The target is a RelE/ParE family toxin from Actinomycetes, and the binder is a nanobody. Binding predictions and structures here all come from computation, not measurement.

Target: MSDWTWEYNPDADNVVGDLPDLHRRDVEDLARRIAEAVGVRRIGHPFDIQESASGVKTHAEGSVMIWYQEDYRDDVVLILRVQHYLAPAAAPDRED

Starting design: QVQLQESGGGLVQPGGSLRLSCAASGSISSFDAVGWYRQAPGKQREQVATIFNNGNTAYADSVKGRFTISRDNAKNTVYLQMNSLKPEDTAVYYCNAFRYSLRLGETNSWGQGTQVTVSS

Predicted starting complex, target first:
């Protein structure tokens, strides 16, 4: 049984901190589904000890695009960046 | 460093059609999303339509059913077919191509814009 989870990398503030709560819930539902799909795929895939993580992968669904990495060492999907397209204007301010 | 050039704008009557083109100087397929934005005088720039690297599309509610975005990878060009044009579609239309990578971070390429004017 695959126990793949997901998490924001480096953290939620950096990845989705400027999204409204409704859009963030959509992202987290999608992240859960991505992790489940990766877990199923890995059951049928030979382990490659020379590769600890994937390159950057994308998933576009509806008006959302997620950039993520598959971490094979920890069995976790790392959500690296999220963009919600065609959202209403007035993006939140954010200091870097 | 990909450069984008829009074309196809102009003056058109209400109810008319225009097709905008966004030609890229390099491979358009390397971008994660390519889309059209517009800005009318005195207003903020807004997203109009986006085509993603997997071929899915997204449209602003104000243009759904009237505008169609498409991509031709062989020509490195993205199109916006605009039908049933209304005066409120009057704006400068910009093409944007976006990519994220771990090494380079965010890469945004913008065109210079093409004017669309819908009036009697």

Numbering is sequential along each chain, not by an antibody scheme. The nanobody sits against the target's strands and adjoining loops. In CDR3, Phe98 and Tyr100 lie against target Trp67 and Arg81, and Glu106 forms a salt bridge with that arginine. CDR1's Asp32 hydrogen-bonds to the same tryptophan. Binder Ala33, Gln47, Thr50 and Phe52 surround target Tyr85, while CDR2's asparagines hydrogen-bond to target Thr58 and the backbone of Ala60.

## Design 1: Tyr100Trp

In CDR3, Tyr100 rests against target Trp67, Leu80 and Arg81. Tyr100Trp improves predicted affinity and becomes the running best. Tryptophan keeps those partners and reaches target Val56, while binder Phe98 picks up target Gln83. The larger ring probably covers more of this mostly nonpolar patch.

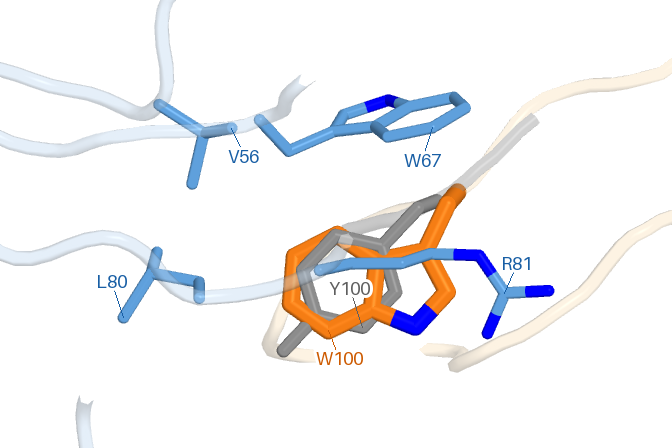
Tyr100Trp (old side chain gray, new orange) with target Val56, Trp67, Leu80 and Arg81 in blue. Dashes in these pictures mark polar contacts in a single prediction; a bond that most other predictions lack is treated as absent in the text.

## Design 2: Ala58Val, Leu102Gly

CDR2's Ala58 touches target Ser63, and CDR3's Leu102 touches target Val56 and Leu80. The pair gives what is probably a better binder by prediction, and both mutations carry forward. Valine adds target Leu86, whereas glycine only grazes target Val56. Binder Asp32 and Glu106 lose packing against target Met65 and Arg81, respectively. Valine's extra nonpolar contact may outweigh these losses, but neither mutation is tested alone.

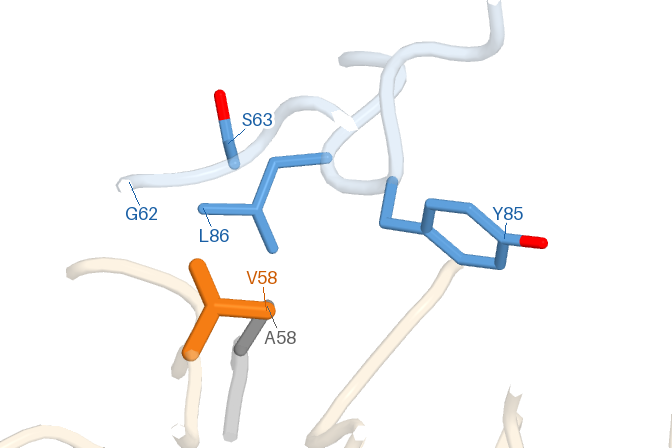
Ala58Val with target Gly62, Ser63, Tyr85 and Leu86.

## Design 3: Asn54Asp, Phe98Leu

CDR2's Asn54 hydrogen-bonds to the backbone of target Ala60, and CDR3's Phe98 lies against target Trp67 and Gln83. This variant is predicted to be a far worse binder than the running best. The pose shifts, leaving the aspartate just brushing target Thr58 and the leucine brushing target Arg81, and binder Gln47 stops packing against target Leu86. Losing either the hydrogen bond or the ring could be responsible.

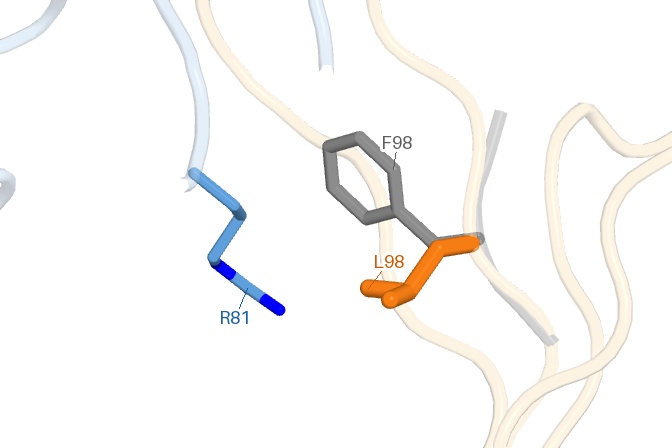
Phe98Leu with target Arg81, the old binder laid onto the new pose.

## Design 4: Asn54Ile

Here Asn54, with its hydrogen bond to target Ala60, changes alone. Asn54Ile is expected to make the binder less potent than the running best. Isoleucine packs against Ala60, and binder Asp32 regains target Met65. A hydrocarbon side chain cannot hydrogen-bond, and the added packing apparently does not compensate.

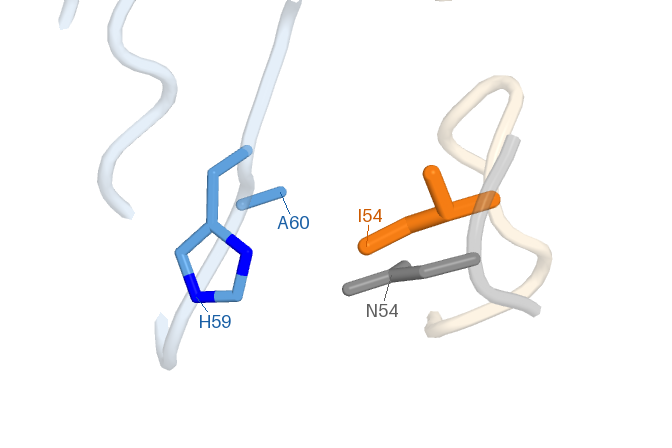
Asn54Ile with target His59 and Ala60.

## Design 5: Phe98Pro

The mutation replaces the CDR3 ring that meets target Trp67 and Gln83. With Phe98Pro, the binder is modelled to hold the target far more loosely. It adopts a different pose, in which proline makes no lasting contact. Proline removes the aromatic surface and may also distort the base of the loop.

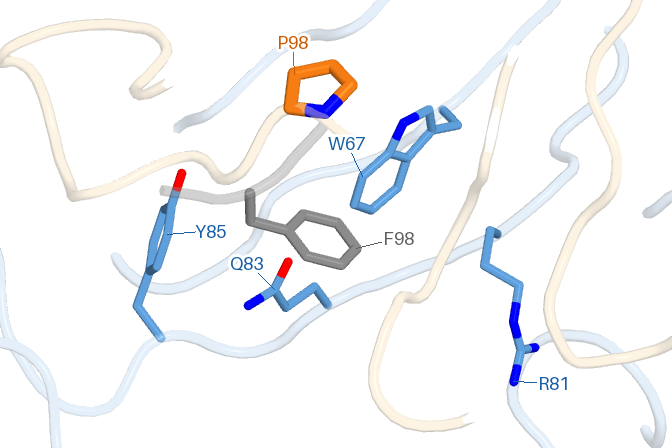
Phe98Pro with target Trp67, Arg81, Gln83 and Tyr85.

## Design 6: Asn56Arg, Gly102Arg

CDR2's Asn56 hydrogen-bonds to the backbone of target Ala60, while CDR3's Gly102 grazes target Val56. Together the mutations weaken predicted affinity. Binder Arg56 only skims target Ala60 and Glu61, but Arg102 hydrogen-bonds to target Asn9 and Gln69 and packs against Val56 and Leu80. Binder Asp32 and Glu106 also recover their packing. These gains do not explain the decline; the lost backbone bond or the cost of immobilizing long side chains might.

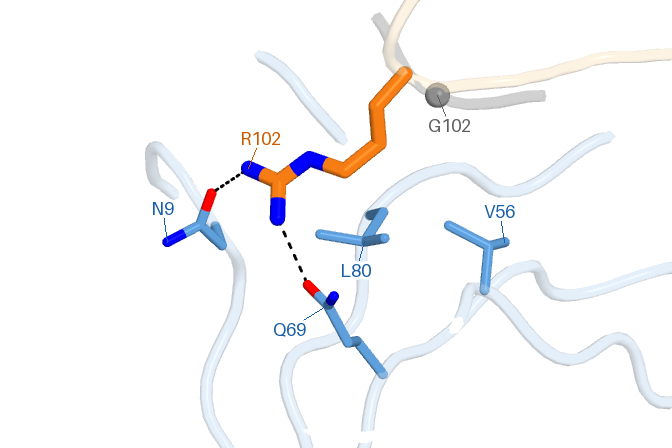
Gly102Arg with target Asn9, Val56, Gln69 and Leu80.

## Design 7: Val58Asn, Phe98Glu, Trp100Phe

Binder Val58 meets target Ser63 and Leu86, while Phe98 and Trp100 cover the patch around target Trp67. The prediction is a much poorer binder, with no reliable placement on the target. Putting polar groups at packing positions 58 and 98 is a plausible cause, though the individual effects cannot be separated.

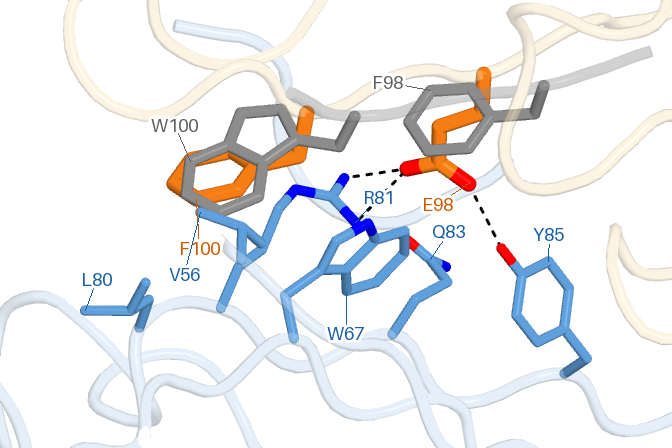
Trp100Phe and Phe98Glu with target Val56, Trp67, Leu80, Arg81, Gln83 and Tyr85.

## Design 8: Asp32Val, Trp100Gln

CDR1's Asp32 hydrogen-bonds to target Trp67, which CDR3's Trp100 also touches. Against this target, the variant is computed to be far worse than the running best, and its position is uncertain. Valine cannot accept the hydrogen bond and glutamine has no ring, so Trp67 probably loses support from both loops.

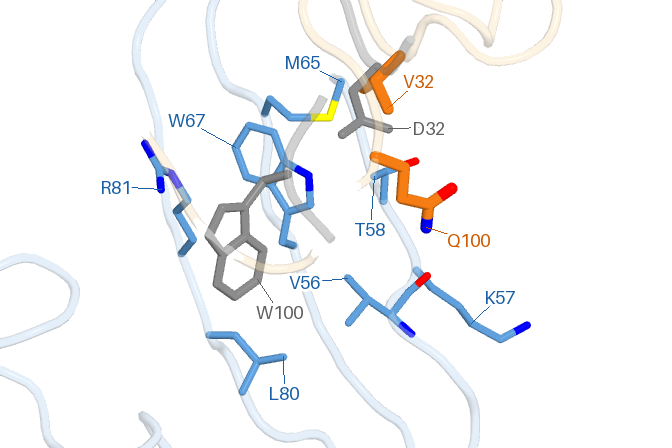
Trp100Gln and Asp32Val, laid onto the earlier pose, with target Val56, Thr58, Met65, Trp67, Leu80 and Arg81.

## Design 9: Asn56Val, Ser101Pro

Binder Asn56 bonds to the backbone of target Ala60, and CDR3's Ser101 lightly touches target Val56. The pair is expected to leave the binder much less potent, and no dependable pose emerges. Valine gives up a polar side chain, while proline may bend CDR3 next to Trp100; either could matter.

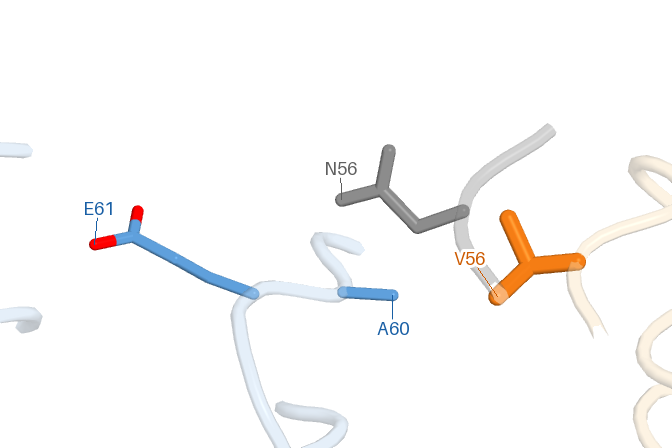
Asn56Val with target Ala60 and Glu61.

## Design 10: Thr50Glu, Phe98Gly, Ser101Asn

CDR2's Thr50 rests on target Tyr85. In CDR3, Phe98 meets target Trp67 and Gln83, and Ser101 grazes target Val56. This combination is predicted to bind far more loosely, without a trustworthy pose. Glycine likely leaves a hollow where the ring sat, and glutamate may force a charge against Tyr85.

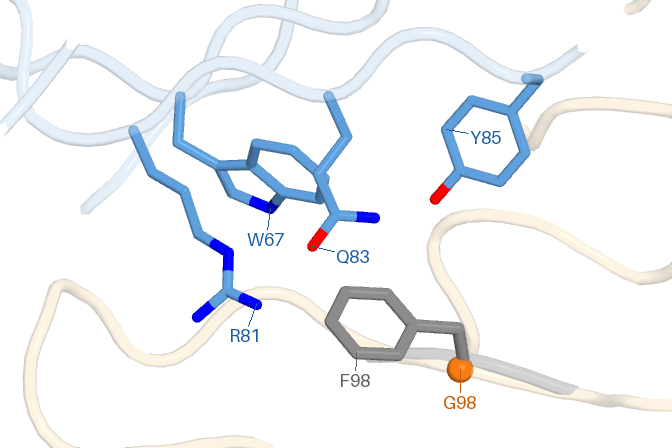
Phe98Gly, laid onto the earlier pose, with target Trp67, Arg81, Gln83 and Tyr85.

## Design 11: Phe98Leu, Gly102Leu, Glu106Pro

Within CDR3, Phe98 touches target Trp67 and Gln83, Gly102 skims target Val56, and Glu106 pairs with target Arg81. The mutations sharply weaken predicted affinity. Binder Leu98 keeps only Trp67, Leu102 packs against Val56, and Pro106 touches Arg81 but cannot form a salt bridge. The new packing seems a poor trade for the ring and the charge pair.

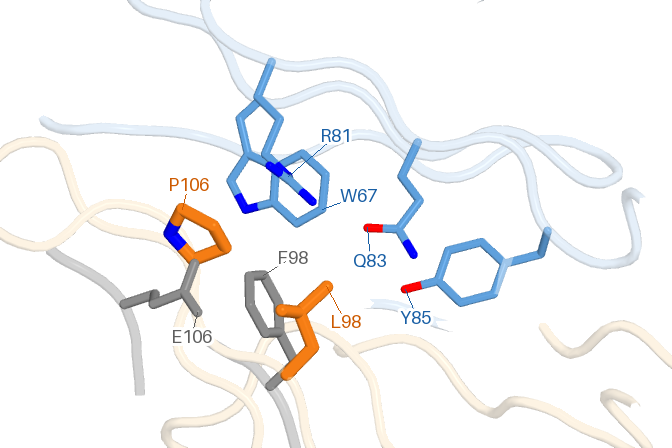
Phe98Leu and Glu106Pro with target Trp67, Arg81, Gln83 and Tyr85.

## Design 12: Tyr59Arg

CDR2's Tyr59 makes only glancing contact with target Leu86. Tyr59Arg is probably neutral by prediction, and the running best stands. Arginine's contact is equally faint, suggesting a position at the rim of the interface.

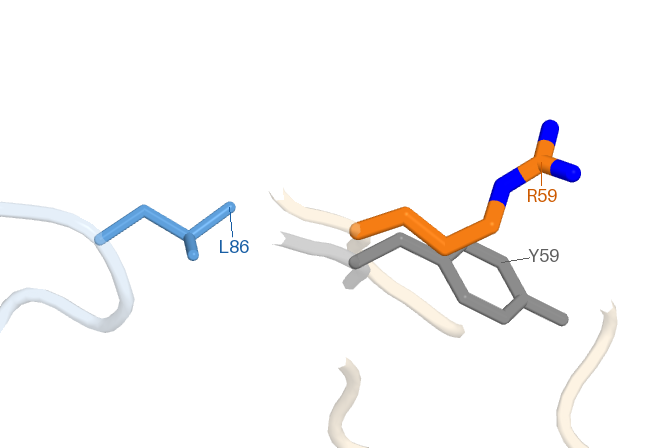
Tyr59Arg with target Leu86.

## Design 13: Phe98Met

Binder Phe98, lying against target Trp67 and Gln83, changes on its own. The variant is modelled as a far worse binder than the running best. Methionine keeps Trp67 but loses Gln83, while binder Asp32 regains target Met65. Since methionine is nonpolar and similar in size, the site appears to need a flat, rigid ring.

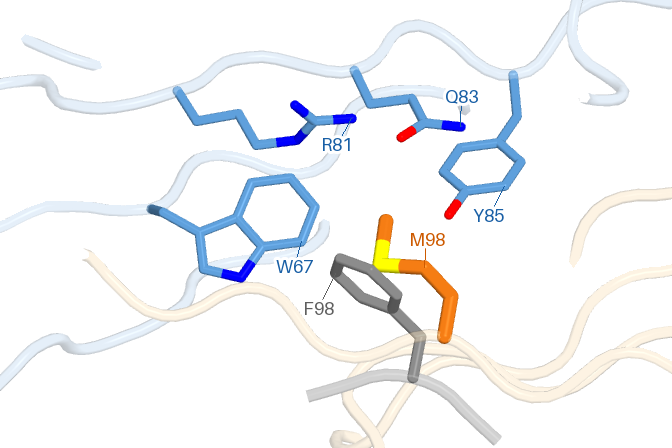
Phe98Met with target Trp67, Arg81, Gln83 and Tyr85.

## Design 14: Phe52Leu, Phe98Asn, Trp100Tyr

CDR2's Phe52 touches target Ala60, Met65 and Tyr85, while binder Phe98 and Trp100 flank target Trp67. These mutations are expected to make the binder far less potent. Leu52 retains its partners, but Asn98 only brushes target Trp67 and Tyr85, and Tyr100 misses target Val56 and Leu80. Binder Asn56 loses its backbone hydrogen bond too. Design 13 makes position 98 a leading suspect, and design 1 suggests that tyrosine adds to the loss.

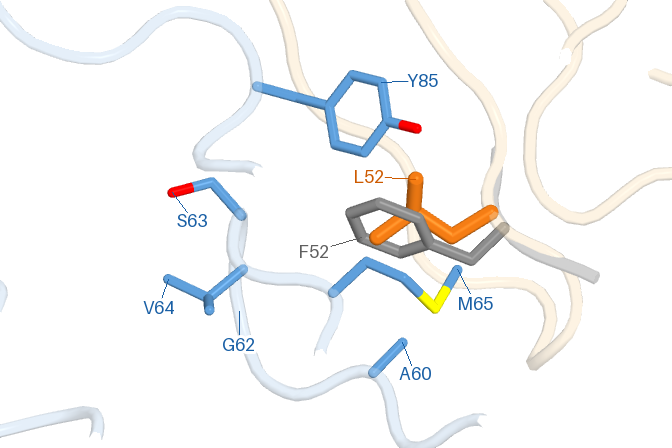
Phe52Leu with target Ala60, Ser63, Met65 and Tyr85.

## Design 15: Asp32Leu, Phe52Ile, Asn53Ile

Binder Asp32 and Asn53 hydrogen-bond to target Trp67 and Thr58, respectively, and Phe52 packs against target Ala60, Met65 and Tyr85. Predicted binding is far looser, and the binder cannot be placed with confidence. Aliphatic side chains probably cannot replace the polar pairings and aromatic shape that position these loops.

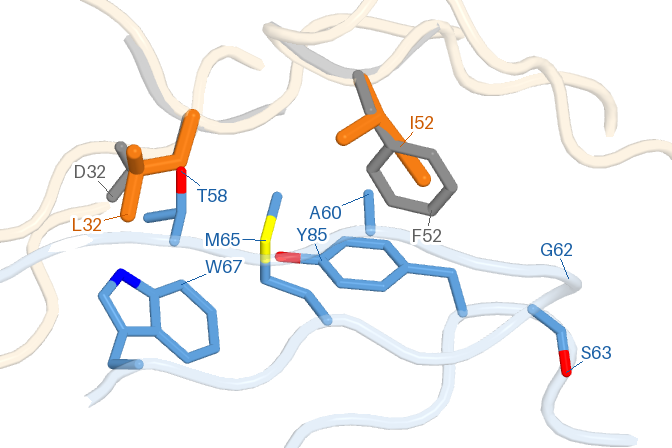
Phe52Ile and Asp32Leu, laid onto the earlier pose, with target Thr58, Ala60, Met65, Trp67 and Tyr85.

## Design 16: Tyr59Phe

This mutation removes the hydroxyl from binder Tyr59, which grazes target Leu86. It leaves predicted affinity about as it is and is not carried forward. Phenylalanine grazes the same residue, again suggesting a peripheral position.

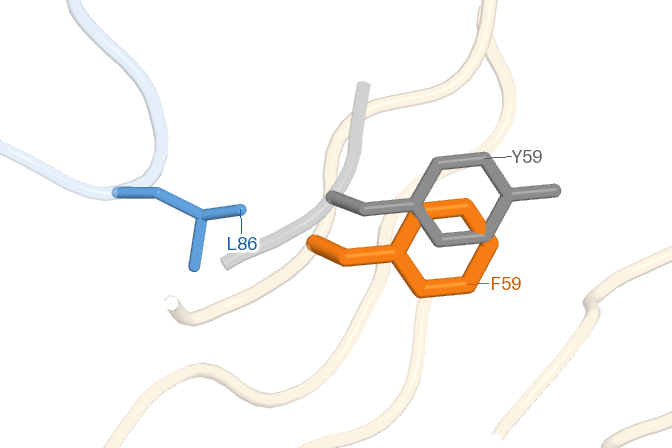
Tyr59Phe with target Leu86.

## Design 17: Ala33Val, Trp100Phe, Leu104Arg

CDR1's Ala33 touches target Tyr85. In CDR3, Trp100 meets target Val56, Trp67, Leu80 and Arg81, while Leu104 has no consistent partner. The prediction is a better binder, and this becomes the running best. Val33 adds target Met65 and Trp67, Phe100 gives up only Val56, and Arg104 stays clear of the target. Binder Phe52 gains target Ser63, while Asn56 loses its backbone bond. Valine may fill a gap between the patches around Tyr85 and Trp67, though no variant isolates its contribution.

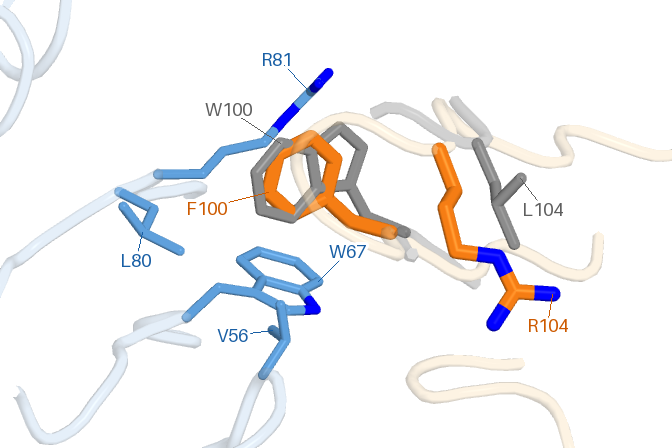
Trp100Phe and Leu104Arg with target Val56, Trp67, Leu80 and Arg81.

## Design 18: Ser109Lys

Ser109, at the end of CDR3, has no persistent contact with the target. The Ser109Lys variant is computed to be about as good as the running best and is not kept. Lysine also finds no partner, which likely explains the indifference.

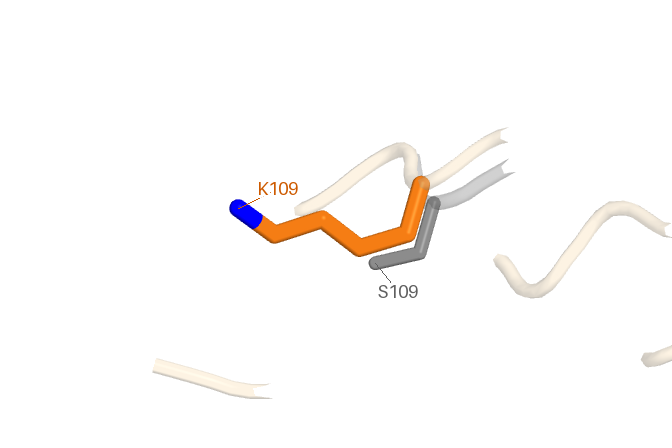
Ser109Lys, with no target residue close enough to draw.

## What the target wants

Design 17 is the overall best, predicted to bind far better than the start, with a confidently modelled interface. Its net mutations are Ala33Val, Ala58Val, Tyr100Phe, Leu102Gly and Leu104Arg.

Final design: QVQLQESGGGLVQPGGSLRLSCAASGSISSFDVVGWYRQAPGKQREQVATIFNNGNTVYADSVKGRFTISRDNAKNTVYLQMNSLKPEDTAVYYCNAFRFSGRRGETNSWGQGTQVTVSS

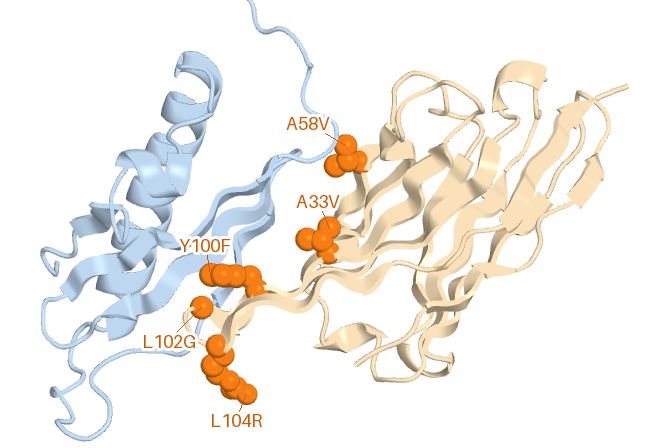
The final complex, target pale blue and binder pale orange, with side chains that differ from the start as orange spheres.

The predictions favor aromatic cover over target Trp67 and Arg81. Phenylalanine at binder position 98 is the clearest preference, since every design replacing it fares far worse. At position 100, tryptophan beats tyrosine, and phenylalanine serves in the best combination. Around target Met65, Tyr85 and Leu86, the best design keeps binder Gln47, Thr50 and Phe52 and adds compact nonpolar bulk through Val33 and Val58, although each valine arrives alongside other mutations.

The predictions also favor retaining polar partners: binder Asn54 for the backbone of target Ala60 and, on evidence from combined mutations only, Asp32 for target Trp67, Asn53 for target Thr58 and Glu106 for target Arg81. Binder positions 59 and 109 tolerate the changes tried, and position 102 can stay small. The changes to avoid are removing the ring at 98, trading those polar partners for hydrocarbon, and introducing prolines into CDR3, which appear only in designs predicted to bind far worse.